Q: What are the target and the starting binder?

A: The target is a DUF3887 domain-containing protein from an Alphaproteobacteria bacterium, possibly just one domain of it: MRLYICSLVSSALVAGLAYAASAQQAIPEPSESEMKSSFGQFVSQLESKPAAQIQFVAFEKRSCKPASIQRYHCSFTYSTNVPADSFSIILPRGSLSGMFFADDDGHLKFEMVIG

The starting binder is a nanobody, numbered sequentially along its chain: QVQLQESGGGLVQAGGSLRLSCVASGRTESIILWVWFRQAPGKERKFVAAILGGIINSAESVKGRFTISRDNAKNTVHLQMNSLKPEDTAVYYCHSFWQRGQGHYWGKGTQVTVSS

Structure prediction before any mutation:
């Protein structure tokens, strides 16, 4: 993981912490399964439902373009069986785009880009 | 601290129109979701319309009559309400979601009363 160099950092704290931080690497282009998982976590937060209840019948990566060393702007389509209720915000199927990026732990996250 | 403030409610005759607005204040990140809910006396709060990014969804009972829109530069959502019916009488609540861990927020509501 990227912190493998930084997790050896206890010696770098003494002499070379800035060097270890500067060695951060670009993430690879997100895979379809990584995007599906990240979007599922986003939907979990948006709908206030456990991630295990967010099931996609289909998920298809369309494209990704790098935005920075750890960020990609990607597009995808999805369909889901999330039950409709009085607070069902996400459509059961759709096309979306947004930012996929690594958090501090290296897990891929999704954000919508607005305005 | 984030606050949502609704405005534009009031008394209107059946067949009339109203435009509701909701402004987010405080320290704001990008708001990705705006929802209007309504609650008639003695009834549960019900979904009216939502806008998520550019995707709009609305309750069947208001489709064709109510239009939701947003102004991201002003952190404002609007609900244009046309062809109003007495059944539309309710307190209308603004709801929003901030995607960067800030969560869900609710306004205090604005009364809409449609007389026949």
């Amino acid at each position: 993981m990227r912190l493998y160099i930084c997790s050896l950092v206890s010696s770098a704290l003494v002499a070379g912490l800035a060097y270890a931080a500067s060695a951060q690497q670009a993430i690879p282009e997100p895979s379809e399964s990584e995007m599906k998982s990240s979007f599922g976590q986003f939907v979990s937060q948006l709908e206030s439902k456990p991630a295990a209840q967010i099931q996609f019948v289909a998920f298809e990566k369309r494209s990704c373009k790098p935005a920075s060393i750890q960020r990609y702007h990607c597009s995808f389509t999805y369909s889901t069986n999330v039950p409709a209720d009085s607070f069902s915000i996400i459509l059961p199927r759709g096309s979306l785009s947004g930012m996929f990026f690594a958090d501090d732990d290296g897990h891929l996250k999704f954000e919508m880009v607005i305005g | 601290q984030v606050q949502l403030q609704e405005s534009g409610g009031g008394l209107v005759q059946a067949g009339g129109s109203l435009r509701l607005s909701c402004v987010a204040s405080g320290r704001t990140e990008s708001i990705i979701l705006w929802v209007w809910f309504r609650q008639a006396p003695g009834k549960e709060r019900k979904f009216v319309a939502a806008i998520l990014g550019g995707i709009i969804n609305s309750a069947e009972s208001v489709k064709g009559r109510f239009t939701i829109s947003r102004d991201n530069a002003k952190n404002t959502v609007h609900l244009q309400m046309n062809s109003l019916k007495p059944e539309d009488t309710a307190v209308y609540y603004c709801h929003s979601f901030w995607q960067r861990g800030q969560g869900h927020y609710w306004g205090k509501g604005t009364q809409v009363t449609v007389s026949s």

Q: Where do they meet?

A: The site is largely hydrophobic. Binder CDR1 residues I32 and L33 cover target F42, L46, I89, M112 and I114. CDR2 rests on target L46, L91, L96 and M112, while CDR3 reaches target Q45, L46, S48, F87, E111 and M112. All structures and binding changes here are computed predictions, not observations.

Q: What does I55F/F97Y do to the nanobody?

A: Predicted binding is essentially unchanged. In CDR2, F55 lies against target L91 and L96, as isoleucine does. In CDR3, Y97 keeps target L46 but loses Q45. The hydrophobic contacts survive, and the starting design remains the running best.

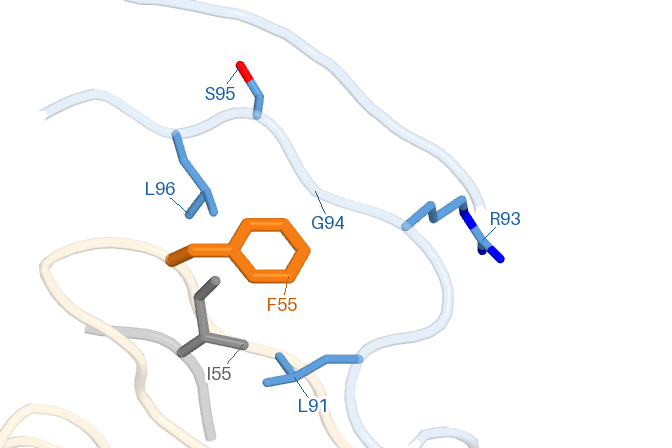
I55F near target L91 and L96, with the old side chain gray, the new one orange and target residues blue. Here and below, any dashes link polar atoms that lie close in one sampled model; the text goes by what most predictions agree on, which may be fewer bonds.

Q: And I55W/F97L?

A: This candidate ranks lower. It has no reliable pose, so its contacts are unknown. Tryptophan may be too bulky beside target L91 and L96, or leucine may fit target L46 less well, but the edits cannot be separated.

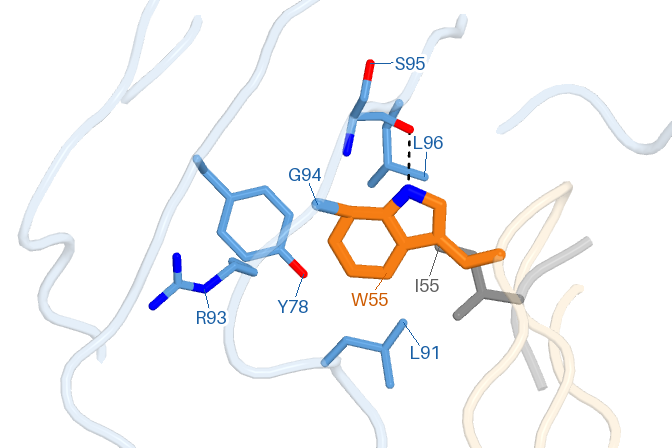
I55W with target Y78, L91 and L96.

Q: What about L52P/N57F, both in CDR2?

A: Predicted affinity decreases sharply, and the binder cannot be placed with confidence. In the running best, L52 touches target L46 and M112, and N57 touches target L91. Proline restricts the backbone and phenylalanine replaces a small polar group with a ring; either could disturb the loop.

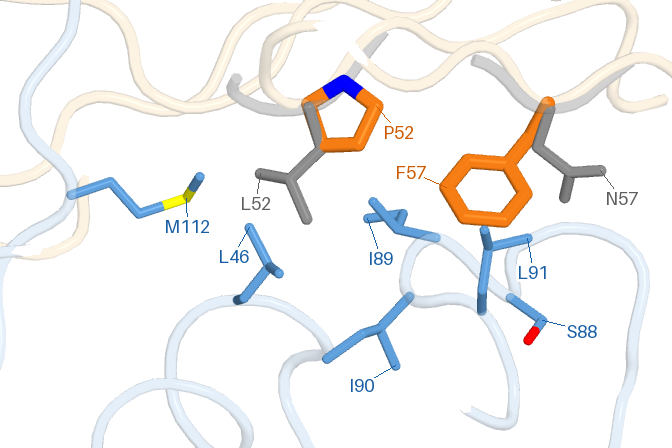
L52P/N57F laid onto the earlier design's pose, near target L46, L91 and M112.

Q: How does I32W in CDR1 fare?

A: It is predicted to bind worse, with no dependable pose. I32 nestles among target F42, M112 and I114. Tryptophan is also hydrophobic, but probably too large for that space.

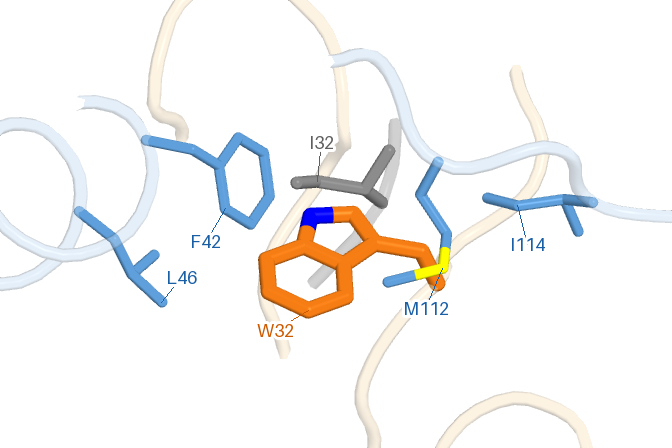
I32W among target F42, L46, M112 and I114.

Q: What happens with F97S/Q99A in CDR3?

A: The pair is predicted to be harmless but is not kept. S97 only grazes target L46, and A99 loses glutamine's packing on target E111 and M112 and its hydrogen bond to the M112 backbone. The binder shifts, bringing its V35 and F47 onto target I90, which may compensate.

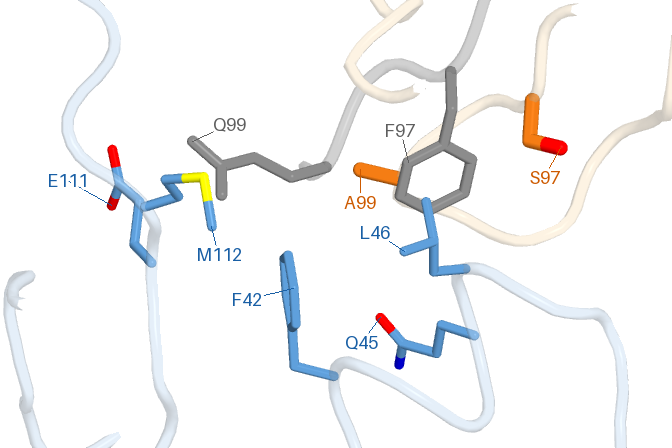
F97S/Q99A near target Q45, L46, E111 and M112.

Q: And N57W/H104I?

A: Predicted binding is greatly reduced, leaving no trustworthy pose. In CDR3, H104 hydrogen-bonds to target S48 and the backbone of Q45 and L46, which an isoleucine side chain cannot do. Tryptophan at binder position 57 might also crowd target L91, so the cause is unresolved.

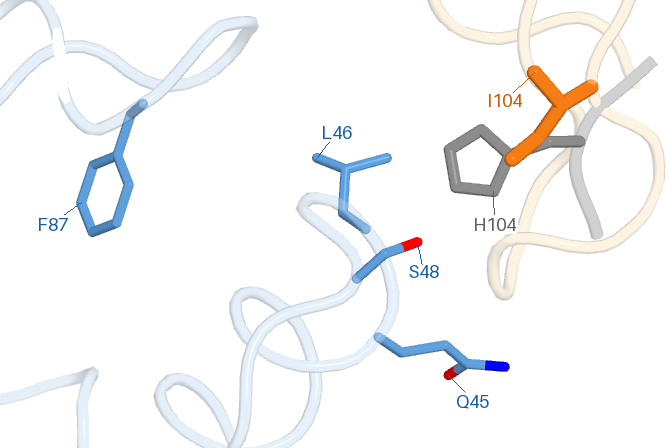
H104I beside target Q45, L46, S48 and F87.

Q: What does I55F do alone?

A: The candidate ranks about level with the starting design, which stays. F55 keeps target L96 but leaves L91, and binder H104 loses its bond to the target L46 backbone. The larger ring seems to offer no advantage.

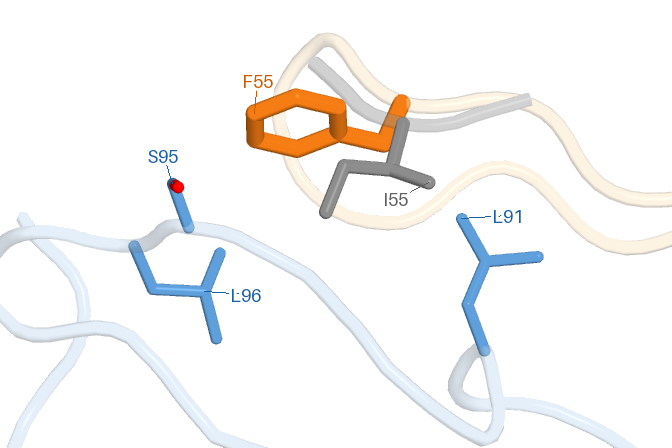
I55F with target L91, S95 and L96.

Q: What about R100Y in CDR3?

A: Predicted affinity increases, making this the running best. Arginine's salt bridge with target E111 gives way to a tyrosine that both hydrogen-bonds to E111 and lies against it, though binder F37 loses target F87. A ring covering surface may be worth more here than a charge pair competing with water.

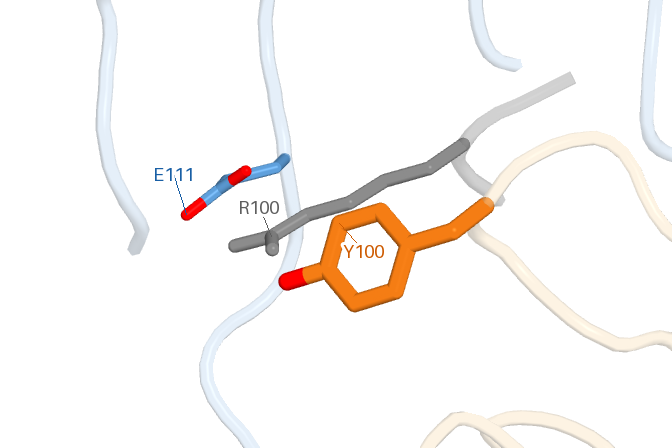
R100Y beside target E111.

Q: With Y100 in place, how does I55E fare?

A: Predicted binding stays about the same, and the edit is not kept. Glutamate leaves target L91 but lies along the target strand from G94 to L96, hydrogen-bonding to the S95 backbone. This position evidently tolerates a polar side chain, perhaps because the bond offsets lost hydrophobic contact.

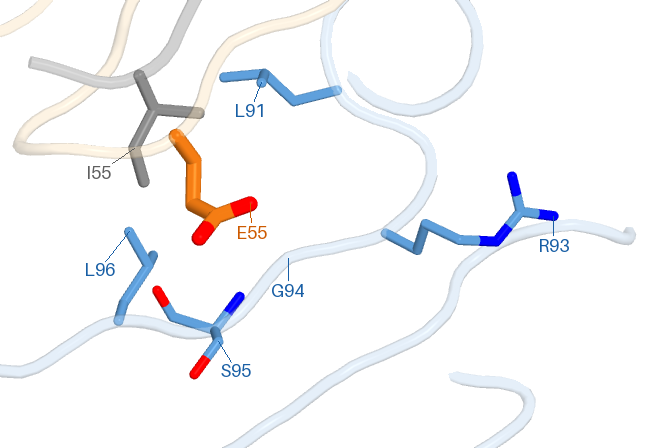
I55E alongside target G94, S95 and L96.

Q: And E29S/I55T?

A: This candidate is predicted to bind better and becomes the running best. T55 touches target L91 and G94 and hydrogen-bonds to the S95 backbone, while binder L52 gains target F87 and L96. In CDR1, S29 brushes target I114, where glutamate has no lasting contact. Threonine's small, partly polar side chain plausibly suits the strand, but neither edit is tested alone.

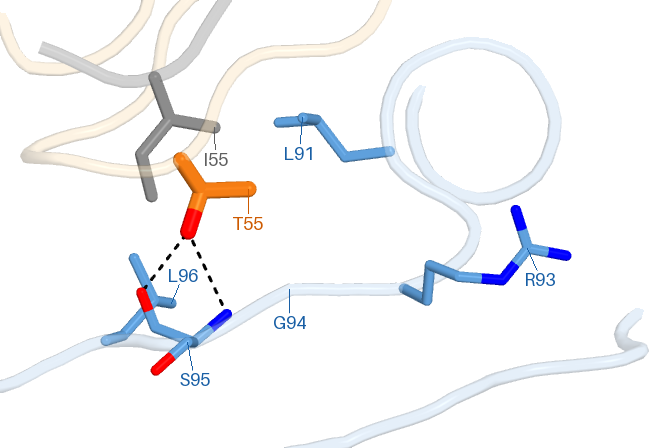
I55T near target L91, G94, S95 and L96.

Q: What does A50V in CDR2 do?

A: It ranks far lower and yields no reliable pose. A50 sits against target I90 and L91. With alanine already in contact, there may be little room for valine's two extra methyl groups.

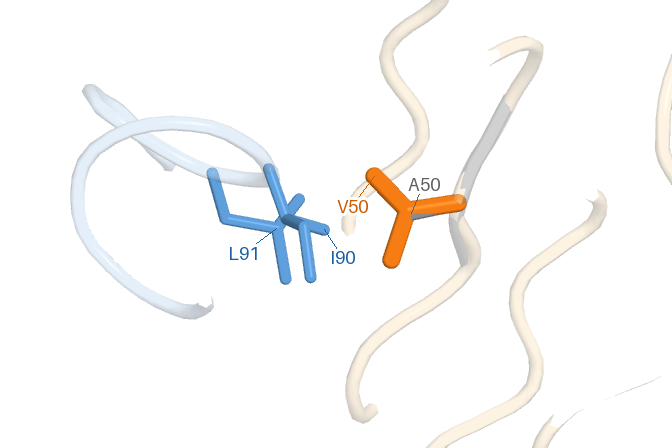
A50V laid onto the earlier design's pose, beside target I90 and L91.

Q: And L33A/A50V together?

A: Predicted binding is reduced. The binder shifts: V50 only skims target I89, and binder V35 and F47 come off target I90. A33, like leucine, makes only faint contact, including with target L46. The shift fits the idea that valine is hard to accommodate.

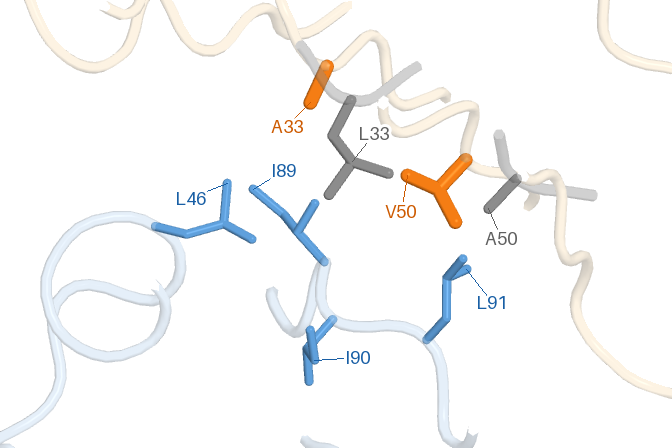
L33A/A50V near target L46, I89, I90 and L91.

Q: What about G53V in CDR2?

A: The edit is predicted to be harmful. Valine presses on target M112, which glycine hardly reaches, but the pose moves. Binder V35 and F47 lose target I90, and binder L52 trades target F87 for L46. The new contacts apparently do not repay the displacement.

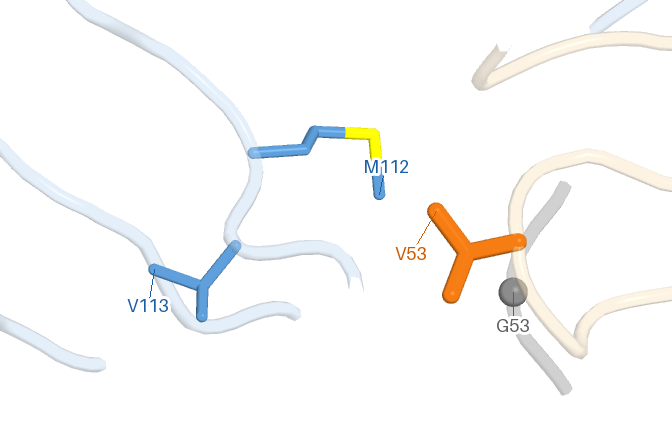
G53V near target M112 and V113, with the old binder laid onto the new pose.

Q: How does A50V/T55I fare?

A: Predicted affinity decreases. V50 keeps target I90 but loses L91. I55 touches target Y78, L91, G94 and L96 yet lacks the bond to the S95 backbone, and binder L52 loses target F87 and L96. Either edit could contribute, though every candidate with V50 ranks below its parent.

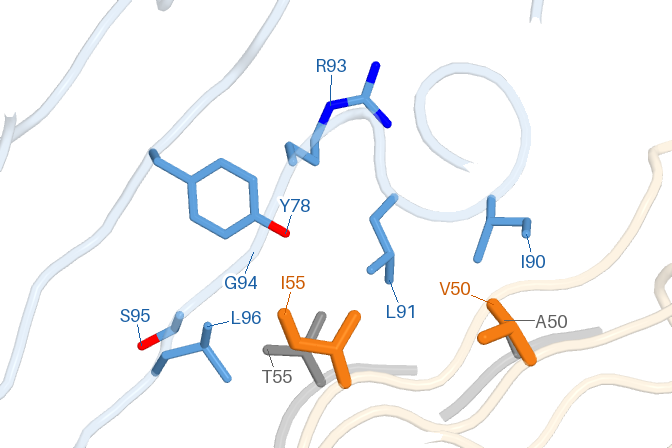
A50V/T55I with target Y78, I90, L91, S95 and L96.

Q: What happens with F97Y/G101L in CDR3?

A: Predicted binding is greatly improved, and this becomes the running best. The contacts do not explain it: Y97 rests on target L46 as phenylalanine does, position 101 has no steady target contact before or after, and Y100 loses its bond to target E111. Replacing glycine might stiffen the loop, but neither edit is isolated.

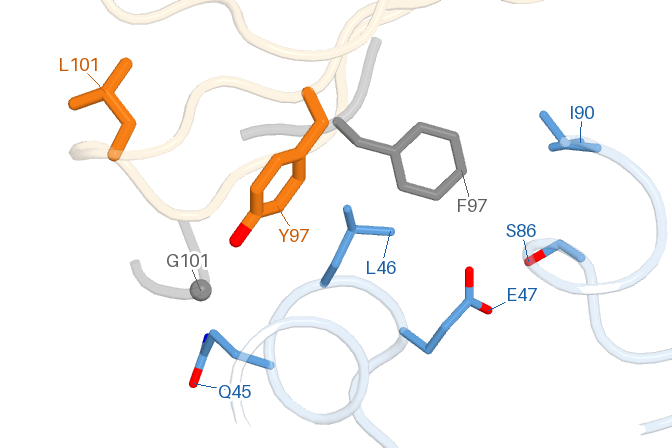
F97Y/G101L with target Q45, L46, E47, S86 and I90.

Q: And S30G in CDR1?

A: It is predicted to bind far worse. Both serine and glycine only brush target I114, so the contacts give no reason. Serine may help hold the loop that presents binder I32.

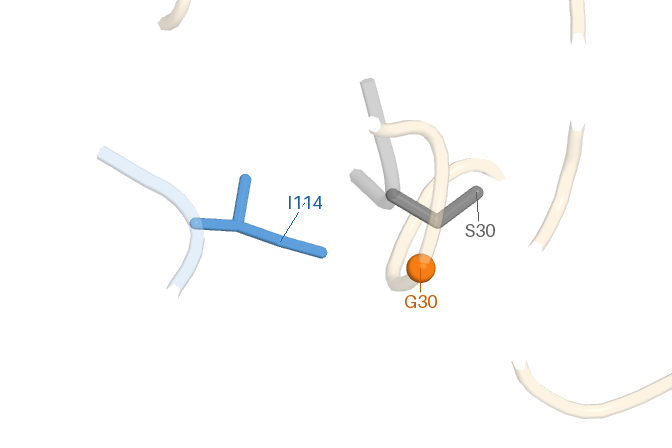
S30G near target I114.

Q: What about W34M/Y97F?

A: This candidate ranks much lower. Neither tryptophan nor methionine at CDR1 position 34 has a lasting target contact. F97 keeps target L46 and adds Q45, while binder A50 loses target L91 and binder Q99 stops packing on target M112. These changes do not show which edit is responsible.

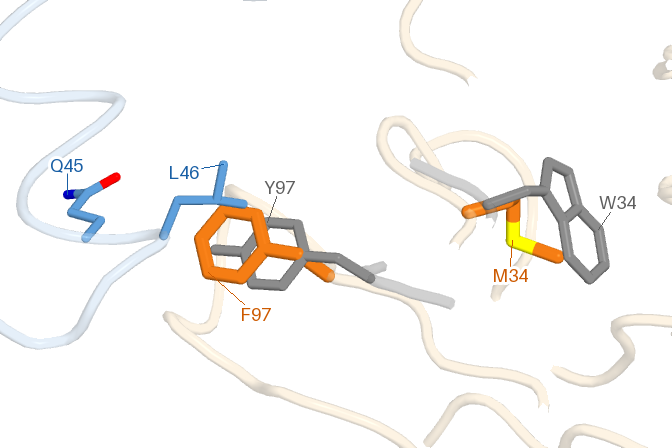
W34M/Y97F, with target Q45 and L46.

Q: What does W34M do alone?

A: Predicted affinity again decreases steeply, so this edit suffices for a large loss. Position 34 still has no steady target contact, and binder Q99 even gains target F42. Tryptophan probably supports the nanobody's own structure beneath the loops.

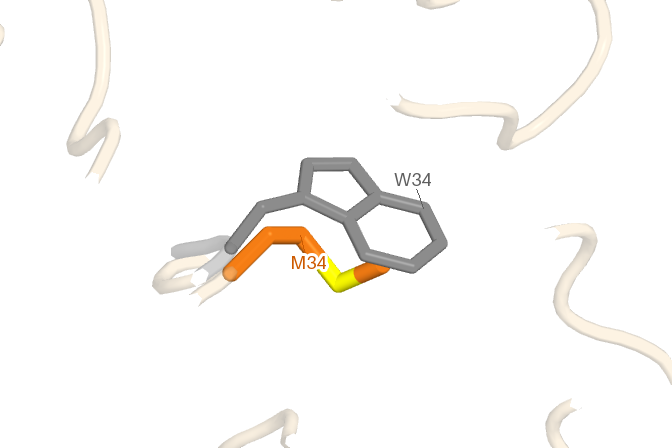
W34M, with no target residue close enough to be drawn.

Q: And S30Y/Y97I?

A: The pair is predicted to be very harmful. Y30 loses serine's light touch on target I114, and I97 scarcely reaches target L46, which binder L33 also loses. Weaker coverage of L46 or a disturbed CDR1 could each be responsible.

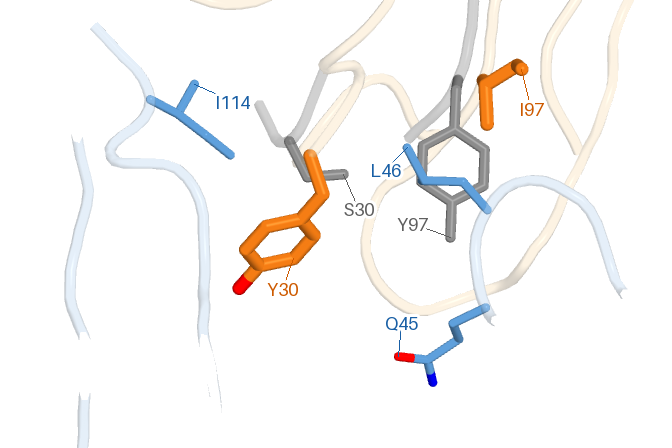
S30Y/Y97I near target Q45, L46 and I114.

Q: Which design is best overall?

A: The one carrying E29S/I55T/F97Y/R100Y/G101L, which is predicted to bind far better than the start and has a confidently modelled interface: QVQLQESGGGLVQAGGSLRLSCVASGRTSSIILWVWFRQAPGKERKFVAAILGGTINSAESVKGRFTISRDNAKNTVHLQMNSLKPEDTAVYYCHSYWQYLQGHYWGKGTQVTVSS

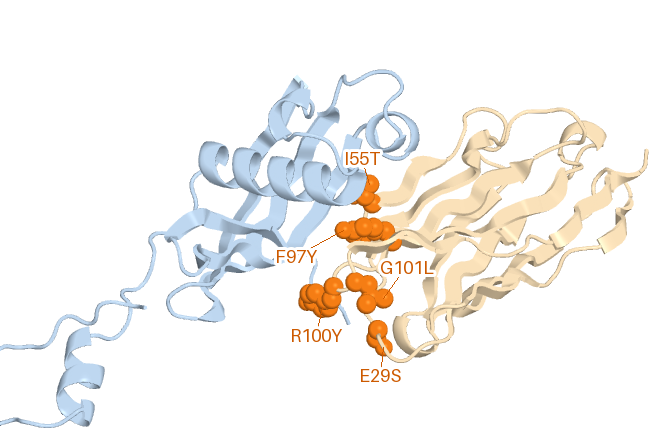
The whole final complex, with the target pale blue, the binder pale orange and side chains that differ from the start as orange spheres.

Q: What does this target want from a binder?

A: The predictions favor closely fitting hydrophobic side chains bordered by hydrogen bonds. Binder I32 covers target F42, M112 and I114; binder L33 and Y97 cover target L46; and binder L52 spans target F87, L91, L96 and M112. Binder F47 meets target I90, and the small A50 fits against target L91.

Around them, polar binder residues T55, N57, Q99 and H104 bond to the target backbone at S95, I90, M112 and L46 respectively, although Q99 can be lost alongside F97 without predicted cost. Tyrosine is favored over arginine at binder position 100, where it ends up against target I114. S29 with T55, and Y97 with L101, are supported only as pairs.

The predictions disfavor extra bulk at binder positions 32, 50 and 53, and large aromatics at 57 appear only in much lower-ranking pairs. They also favor keeping binder S30 and W34, which seem to matter despite little or no contact with the target.